# A Nanobody on a Bacterial EndoU Nuclease Domain

The target is a bacterial EndoU nuclease domain-containing protein from Bacilli.

Target sequence: MENWGKKASRAKVPKVEIPEQSLKHANVGDFTVNPSTGKVSKMKGGGHGQTNIDFLKENGFEVNIEKTYPNGVRTGNVPHHKTPSKRTGTGQSWFPENWTGKDIETAGQQIASQPNFSSAKNGEVIFGDYNGVRVGVIKTDGKIGTIFPDGTKQP

Starting nanobody sequence, numbered sequentially along the chain: EVQLVESGGGLVQPGGSLRLSCAASGRTFSRYNFAWFRQAPGQEREFVAGIYRVPDIKLYADSVRGRFTNSRDNSKNTLYLQMNSLRAEDTAVYYCAAWRKGLDSGSVYLDYSLYWGQGTLVTVSS

In silico complex, binder last:
Amino acid sequence: MENWGKKASRAKVPKVEIPEQSLKHANVGDFTVNPSTGKVSKMKGGGHGQTNIDFLKENGFEVNIEKTYPNGVRTGNVPHHKTPSKRTGTGQSWFPENWTGKDIETAGQQIASQPNFSSAKNGEVIFGDYNGVRVGVIKTDGKIGTIFPDGTKQP
Amino acid sequence: EVQLVESGGGLVQPGGSLRLSCAASGRTFSRYNFAWFRQAPGQEREFVAGIYRVPDIKLYADSVRGRFTNSRDNSKNTLYLQMNSLRAEDTAVYYCAAWRKGLDSGSVYLDYSLYWGQGTLVTVSS
Repeated sequence: MENWGKKASRAKVPKVEIPEQSLKHANVGDFTVNPSTGKVSKMKGGGHGQTNIDFLKENGFEVNIEKTYPNGVRTGNVPHHKTPSKRTGTGQSWFPENWTGKDIETAGQQIASQPNFSSAKNGEVIFGDYNGVRVGVIKTDGKIGTIFPDGTKQP
Repeated sequence: EVQLVESGGGLVQPGGSLRLSCAASGRTFSRYNFAWFRQAPGQEREFVAGIYRVPDIKLYADSVRGRFTNSRDNSKNTLYLQMNSLRAEDTAVYYCAAWRKGLDSGSVYLDYSLYWGQGTLVTVSS
């Protein structure tokens, strides 16, 4: 018996590549810039990593953490967000503080390897668990579009 | 204080490429955000691309996204703007600018700390 069968069994869970832009969106977020001054003006979307909070604070934006789940997932708001539902309450969610961009990437890859991701429609959210966190992945143009922690349900 | 010197401007054909450099003096390089701006004749100076220090976050104007790439070399205190697929509307004087990060009190009034280079001319013409 050839070793090909054993290699194939191990390789049947390949890593899904995530577009660099999607990873930056999920971790850091998207922003508008004042074209006359170069200053960051509003948050547009994404931004579920600690890097987002660090960037917002570095640029003088208010960040309100309203709830921290036992697993470290945080929810709250960003008053300078373009999306009204994220300006107050708990409309914004963040991964645990100790999660890096690599942790977010790996979580997204794991959720996207689930059978229901390949059959999902664009815009559909696929949920799964990674390292004790309930993670959502949104499919965009057949690929991972964004990766976020479920702000309404954690273990 | 920081002093900025741009270089690399010149005449280039439409569809061509050009790389601009901005040499920054002093040991304060790590304290500043940096950006490229441009000013065409009769127009106001406009943002092109920025590098924000936490941590090397890059933002671009919509008009250049996908064509221009900014970067920095911390060992040389130098910023670069790689400009590809150049168009006639990219003709302008390009400026490198630096400003301190936002105030520790949460106020973001960066204009009073903004430093400018002298500019380098880029002409895109057939």

Everything said here about structure and binding, outcomes included, comes from computer prediction, not from measurement.

## CDR3 beside E58 and T37

The first design combined K101V + L114Y, both in CDR3, and is predicted to bind better than the starting sequence. K101 had lain against E58, in one of the target's helices, and V101 still did. L114 had held no steady contact, whereas the side chain of Y114 hydrogen-bonded to the backbone of T37 and rested on T37 and K39 in a target loop. Tyrosine can form a hydrogen bond that leucine cannot, which probably helped, though the two changes were not separated and the whole pose shifted. Both entered the parent sequence.

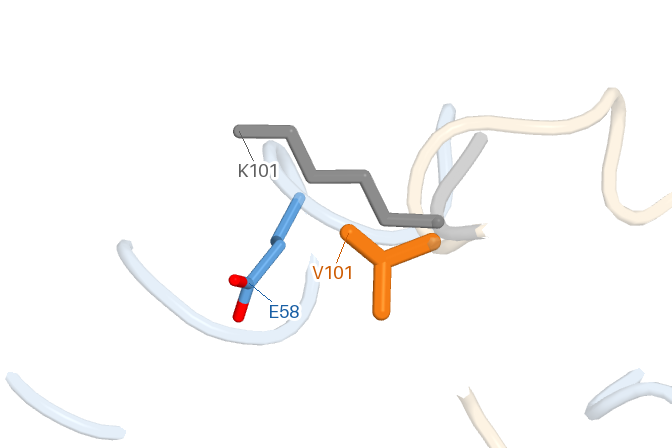
K101V near the target's E58, with the old side chain in gray, the new one in orange and the target in blue. The close-ups each come from a single predicted structure, whose polar contacts are dashed; some don't hold up in repeat predictions, and the text doesn't count them.

## CDR2 across G38, E58 and F55

The next design carried Y52L + S107D + Y114L, and it scores far below the parent sequence. In CDR2, Y52 had hydrogen-bonded through its side chain to the backbone of the target's G38 while covering V40 and F55. In CDR3, S107 only grazed K39, and Y114 held T37 and K39. The modelling gave no dependable pose for the new design, so its contacts cannot be read. Leucine lacks the tyrosine hydroxyl, so the likely cause is the loss of hydrogen bonds at 52, 114 or both. The parent sequence stayed as it was.

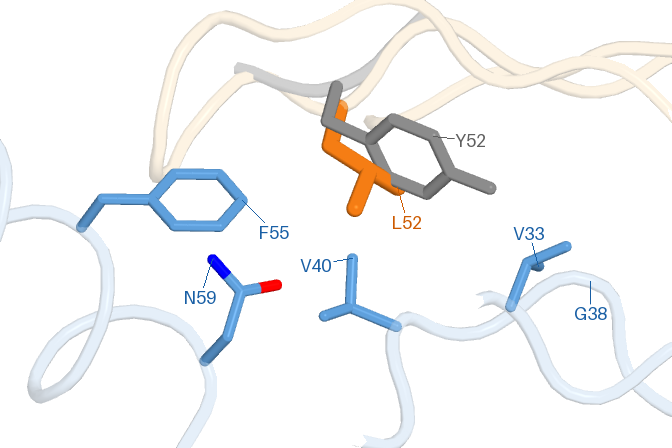
Y52L, laid onto the earlier pose, near the target's V33, G38, V40, F55 and N59.

R53G + G102V came next, and predicted affinity was about level with the parent sequence. R53, in CDR2, had formed a salt bridge with the target's E58, which G53 only grazed. In CDR3, V102 kept the backbone-to-backbone hydrogen bonding of G102 with E58 and added side-chain contact. The backbone of V54 also gained a hydrogen bond to E58, while V101 lost its contact there. The new contacts may have offset the missing salt bridge. Neither change was kept.

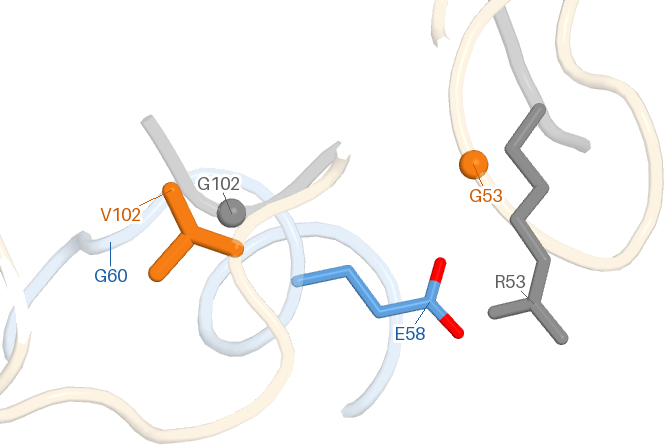
R53G and G102V near the target's E58 and G60.

The following design, I57V + Y112T, is predicted to bind better. V57, in CDR2, lay against the target's V28 and F55 just as I57 had. In CDR3, Y112 had made no steady contact, and T112 made only a light one with K39. A slightly smaller hydrophobic residue evidently still suits position 57, but contacts this similar do not explain the gain, and the pose shifted as well. Both changes joined the parent sequence.

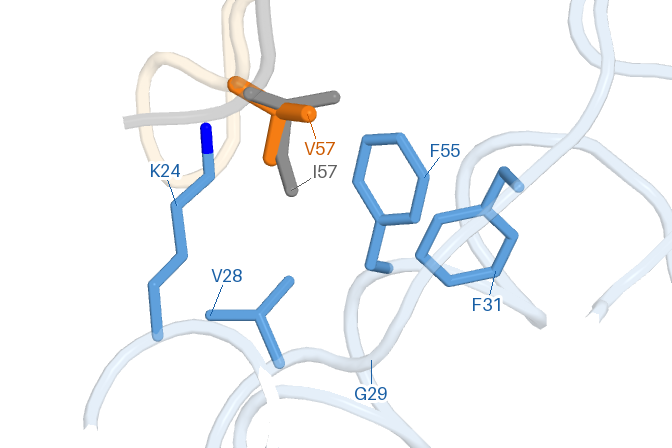
I57V near the target's K24, V28, G29, F31 and F55.

N33H + F34L + R53G left the prediction essentially unchanged. R53 had again paired with the target's E58, and G53 made no steady contact at all. In CDR1, H33 brushed N59 where N33 had touched nothing steadily, and position 34 was without steady contact before and after. The salt bridge may therefore add little to the predicted affinity, although the other two changes could have masked a cost. The parent sequence was not altered.

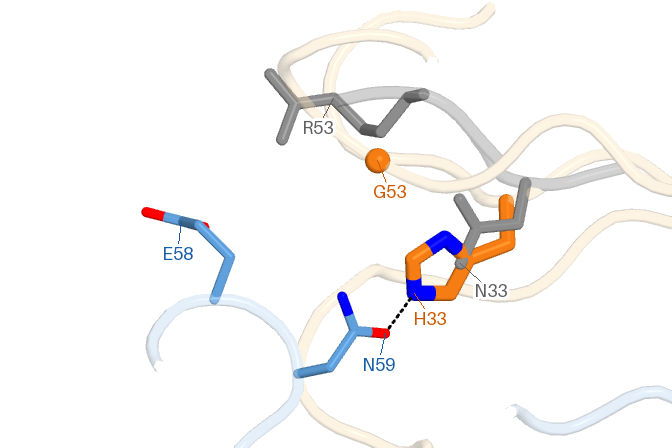
N33H and R53G near the target's E58 and N59.

## CDR3 and CDR2 from K39 to V28

L110M + Y114W, both in CDR3, brought a large predicted loss. L110 had rested on the target's N59, and Y114 had held the T37 backbone by a side-chain hydrogen bond while touching T37 and K39. No reliable pose emerged for the new pair. Tryptophan is bulkier than tyrosine and has no hydroxyl, which may have counted against it, but L110M could equally be responsible. Neither was carried forward.

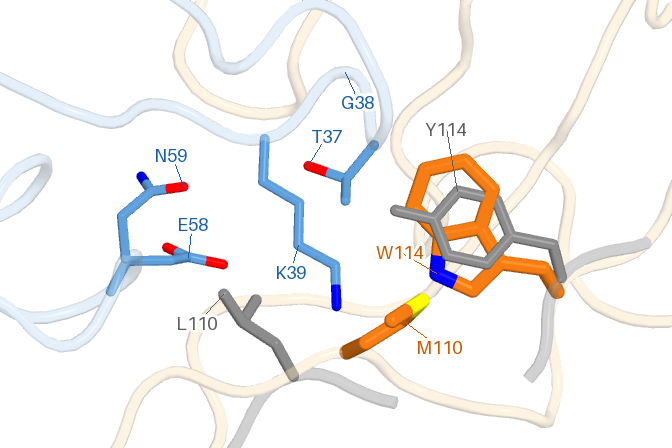
L110M and Y114W, laid onto the earlier pose, near the target's T37, G38, K39, E58 and N59.

V57D + K58D + V101R is expected to hurt binding badly. V57 had lain against the target's V28 and F55, K58 had no steady contact, and V101 had rested on E58. Again the model settled on no trustworthy pose. Aspartate would place a negative charge where the target offers hydrophobic side chains, a plausible reason for the loss, though the three changes were never tested apart. The parent sequence stood.

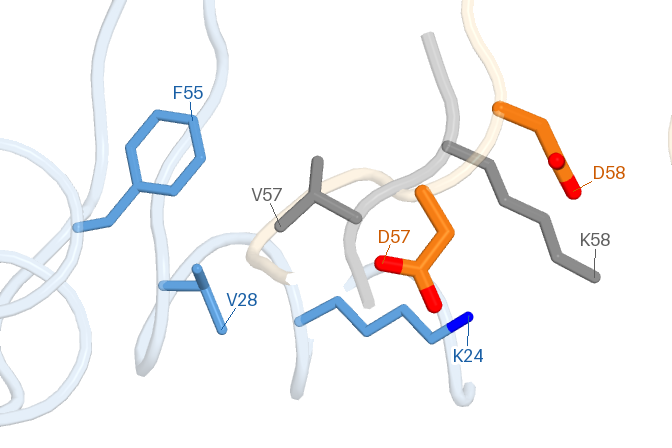
V57D and K58D near the target's K24, V28 and F55.

W99L + D111V, in CDR3, also scores far below the parent sequence. W99 had covered the target's G38 and K39, while the backbone of D111 had hydrogen-bonded to K39. With no dependable pose for the new design, the contacts do not show which change did the damage. Both were dropped.

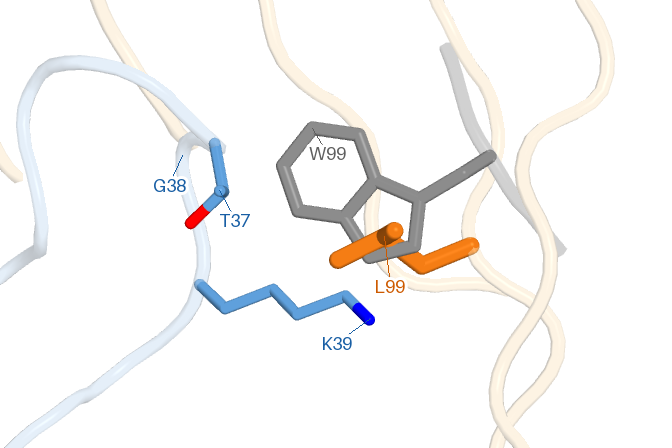
W99L near the target's T37, G38 and K39.

W99S was then tried alone, and it too is predicted to bind far worse. W99 still lay against the target's G38 and K39 in the parent sequence, and the serine design yielded no reliable pose. Here the loss belongs to a single change. Serine is small and polar, so it probably offers too little hydrophobic surface at this spot. W99 remained.

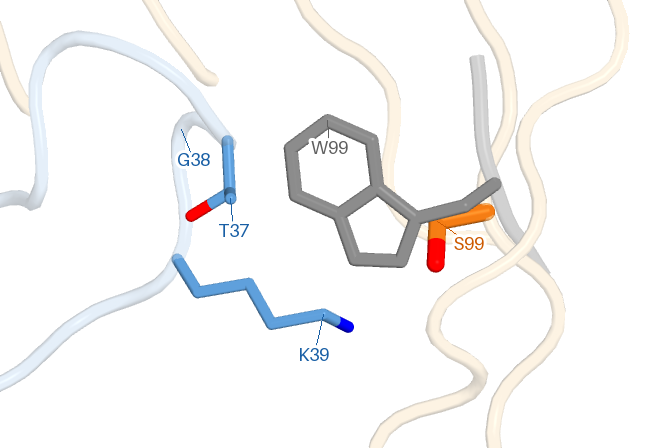
W99S near the target's T37, G38 and K39.

## CDR1 and CDR2 around E58

N33H + R53G + P55A gave a predicted gain. The side chain of H33 now hydrogen-bonded to the backbone of the target's E58 and to N59, and also lay against E58. G53 gave up the salt bridge and only grazed E58, while A55 touched T51 more lightly than P55 had. The backbones of V54 and G102 gained hydrogen bonds with E58. The polar histidine ring probably helped, but N33H and R53G had brought no gain alongside F34L, so the credit cannot be assigned. All three changes were kept.

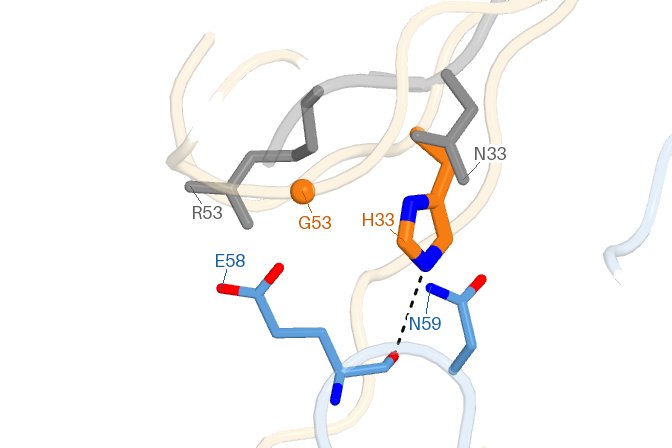
N33H and R53G near the target's E58 and N59.

Y52F + Y114Q is predicted to bind far worse. F52 still covered the target's V40 and F55 but lost the side-chain hydrogen bond to the G38 backbone. Q114 kept its hydrogen bond to the T37 backbone but lost contact with K39. The missing hydroxyl at position 52 is a likely cause, though Y114Q may share the blame. Both tyrosines stayed.

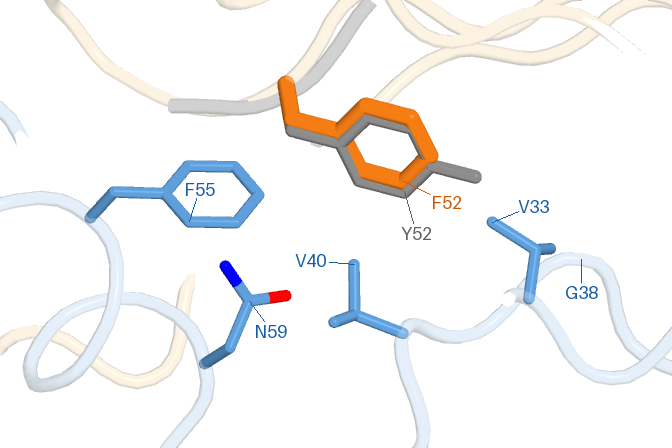
Y52F near the target's V33, G38, V40, F55 and N59.

## CDR3 position 99 on the K39 loop

W99L, now alone, scores above the parent sequence. W99 had covered the target's G38 and K39, and L99 kept only K39. As the pose shifted, A55 reached V28, V108 reached K57 and L110 reached N59, while F37 lost G38, F47 lost its backbone pairing with P35, and V57 lost V28. Leucine is smaller than tryptophan yet still hydrophobic, which may have allowed this rearrangement. The earlier loss with W99L must then have come from D111V or from the older surroundings. L99 entered the parent sequence.

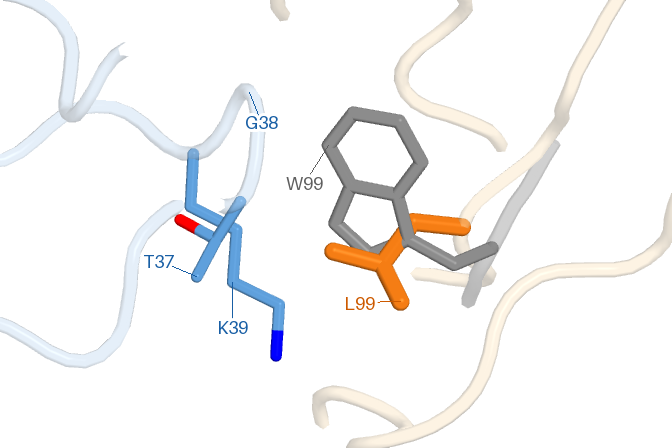
W99L near the target's T37, G38 and K39.

## CDR2 between E58 and F31

G53W, a single change, is expected to hurt binding severely. G53 had only skimmed the target's F55 and E58, and W53 found no steady contact. Around it, H33 lost its contacts with E58 and N59 and hydrogen-bonded to the G38 backbone instead, while Y52 gained hydrogen bonds to the V40 backbone and to N59. The bulk of tryptophan probably forced this rearrangement. G53 was retained.

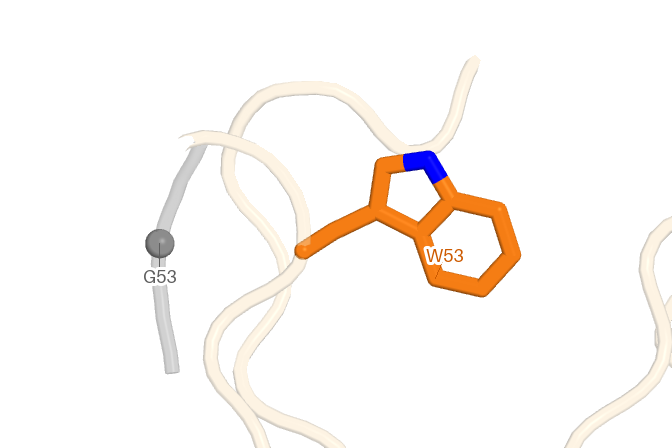
G53W, with the old binder laid onto the new pose and no target residue close enough to be drawn.

V57Y, also alone, is predicted to bind worse. V57 had touched only the target's F55, whereas Y57 lay against K24, V28, F31 and F55 and hydrogen-bonded to the backbones of G29 and F31. Yet A55 lost V28 and L59 lost F31. The larger side chain may have crowded out its neighbors, so its own added contacts brought no net benefit. V57 stayed.

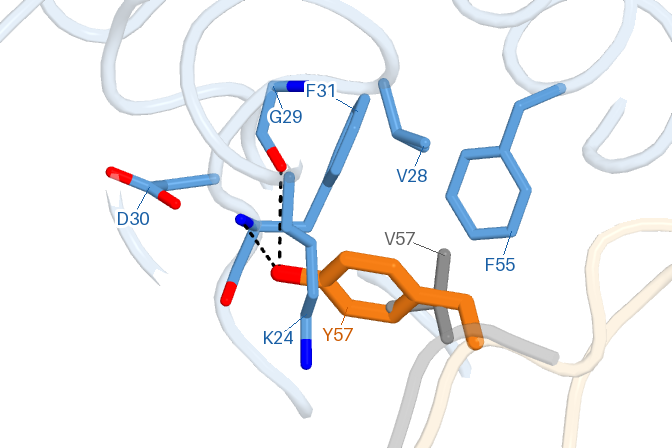
V57Y near the target's K24, V28, G29, D30, F31 and F55.

## CDR1 and CDR3 over N59 and K39

H33N + L110Q + D111V produced a large predicted loss. N33 held neither the target's E58 nor N59, Q110 lost N59, and V111 still only skimmed K39. Contacts from V101 to E58 and from Y114 to the G38 backbone also disappeared, while F47 regained P35 and V57 regained V28. Asparagine is smaller than histidine and may not reach as well, but no one change can be singled out. None was kept.

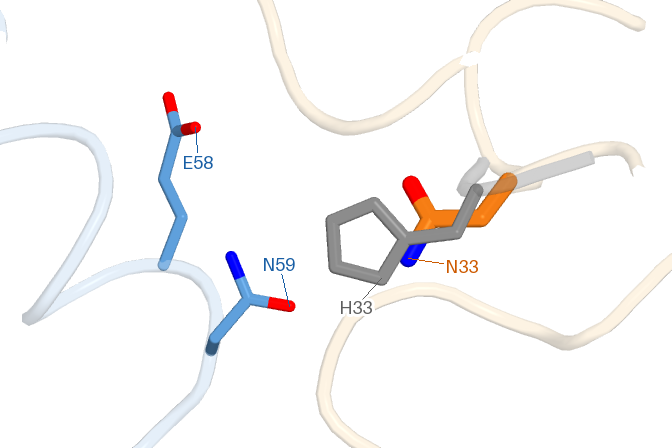
H33N near the target's E58 and N59.

L99S + L110I scores below the parent sequence, by a smaller margin. S99 made only slight contact with the target's K39, and I110 exchanged N59 for a light touch on K39. H33 also lost its hold on E58 and N59. Serine again offers little hydrophobic surface at position 99, a probable contributor, with the share of L110I unknown. Both leucines remained.

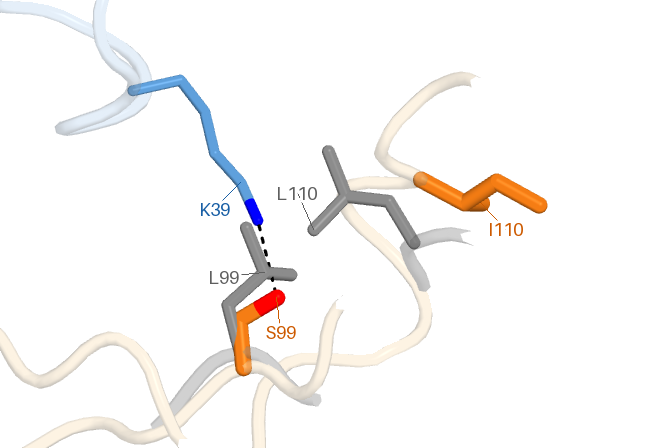
L99S and L110I, with the old binder laid onto the new pose, near the target's K39.

For Y52T + L110I, predicted affinity is far lower. Y52 had bonded to the target's G38 backbone and covered V40 and F55, and L110 had rested on N59. No dependable pose was found. Threonine has a hydroxyl but no aromatic ring, so it probably cannot cover V40 and F55 as tyrosine does, though L110I was present too. The parent sequence was unchanged.

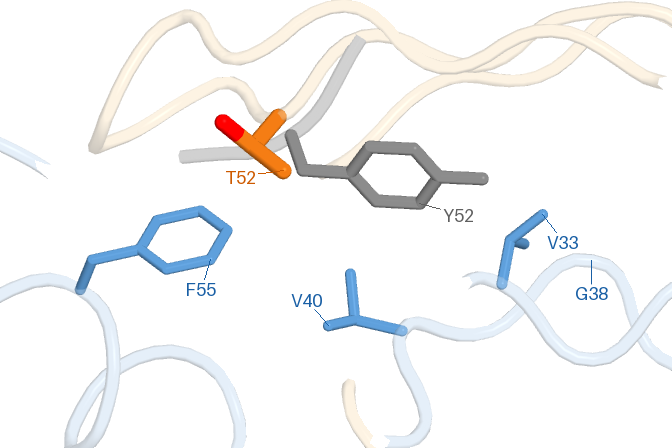
Y52T, laid onto the earlier pose, near the target's V33, G38, V40 and F55.

Y52W + L110Y is likewise predicted to bind far worse. W52 covered the target's V40 and F55 and hydrogen-bonded to N59, but lost the bond to the G38 backbone. Y110 made no steady contact, and H33 lost its hydrogen bonds to E58 and N59. Tryptophan supplies an aromatic surface without tyrosine's hydroxyl, which may be why it fell short, again with a second change in play. Neither was adopted.

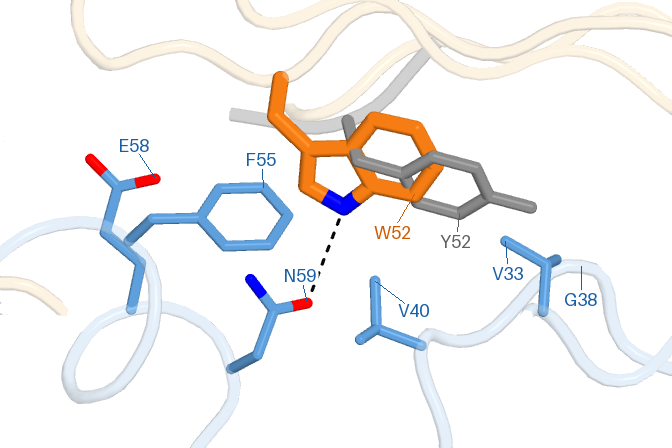
Y52W near the target's V33, G38, V40, F55, E58 and N59.

The best design overall is therefore the parent sequence as it stood after W99L. It carries K101V, L114Y, I57V, Y112T, N33H, R53G, P55A and W99L, and it scores far above the starting sequence in the predictions.

Final sequence: EVQLVESGGGLVQPGGSLRLSCAASGRTFSRYHFAWFRQAPGQEREFVAGIYGVADVKLYADSVRGRFTNSRDNSKNTLYLQMNSLRAEDTAVYYCAALRVGLDSGSVYLDTSYYWGQGTLVTVSS

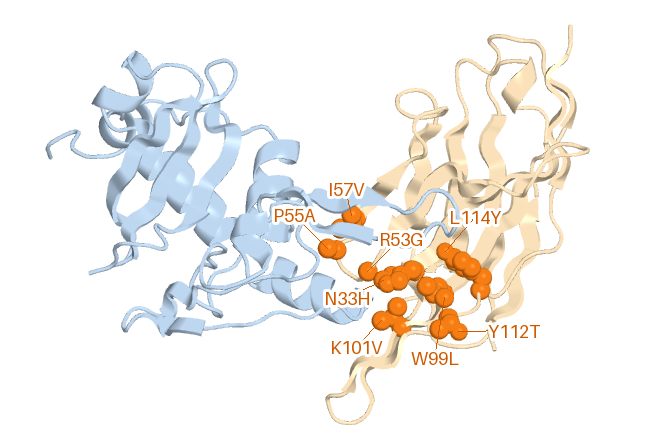
The final complex, with the target in pale blue, the binder in pale orange and the changed side chains as orange spheres.

## What this target wants from a binder

The predictions favor tyrosine at position 52, where the ring covers the target's V40 and F55 and the hydroxyl can bond to the G38 backbone. Leucine, phenylalanine, threonine and tryptophan all came with large predicted losses, though always beside other changes. Tyrosine is also favored at 114, against T37, G38 and K39, with the same reservation.

Position 99 calls for a hydrophobic side chain over K39. Leucine did best in the final surroundings, and serine lost ground both alone and in company. Position 57 favors a compact hydrophobic residue beside F55. Tyrosine alone was worse there, and aspartate appeared only in a failed combination.

Around E58 and N59, histidine at 33 looks useful for its hydrogen bonds, but its benefit was never isolated. Glycine at 53 seems acceptable despite the lost salt bridge, while tryptophan there is best avoided. Valine at 101 can rest on E58 without a charge. Leucine at 110 is the safest choice near N59, since every design that replaced it scored lower, always with another change present.

The broader lesson is to match size and polarity to each spot, and to judge a change by what its neighbors lose as well as by the contacts it gains.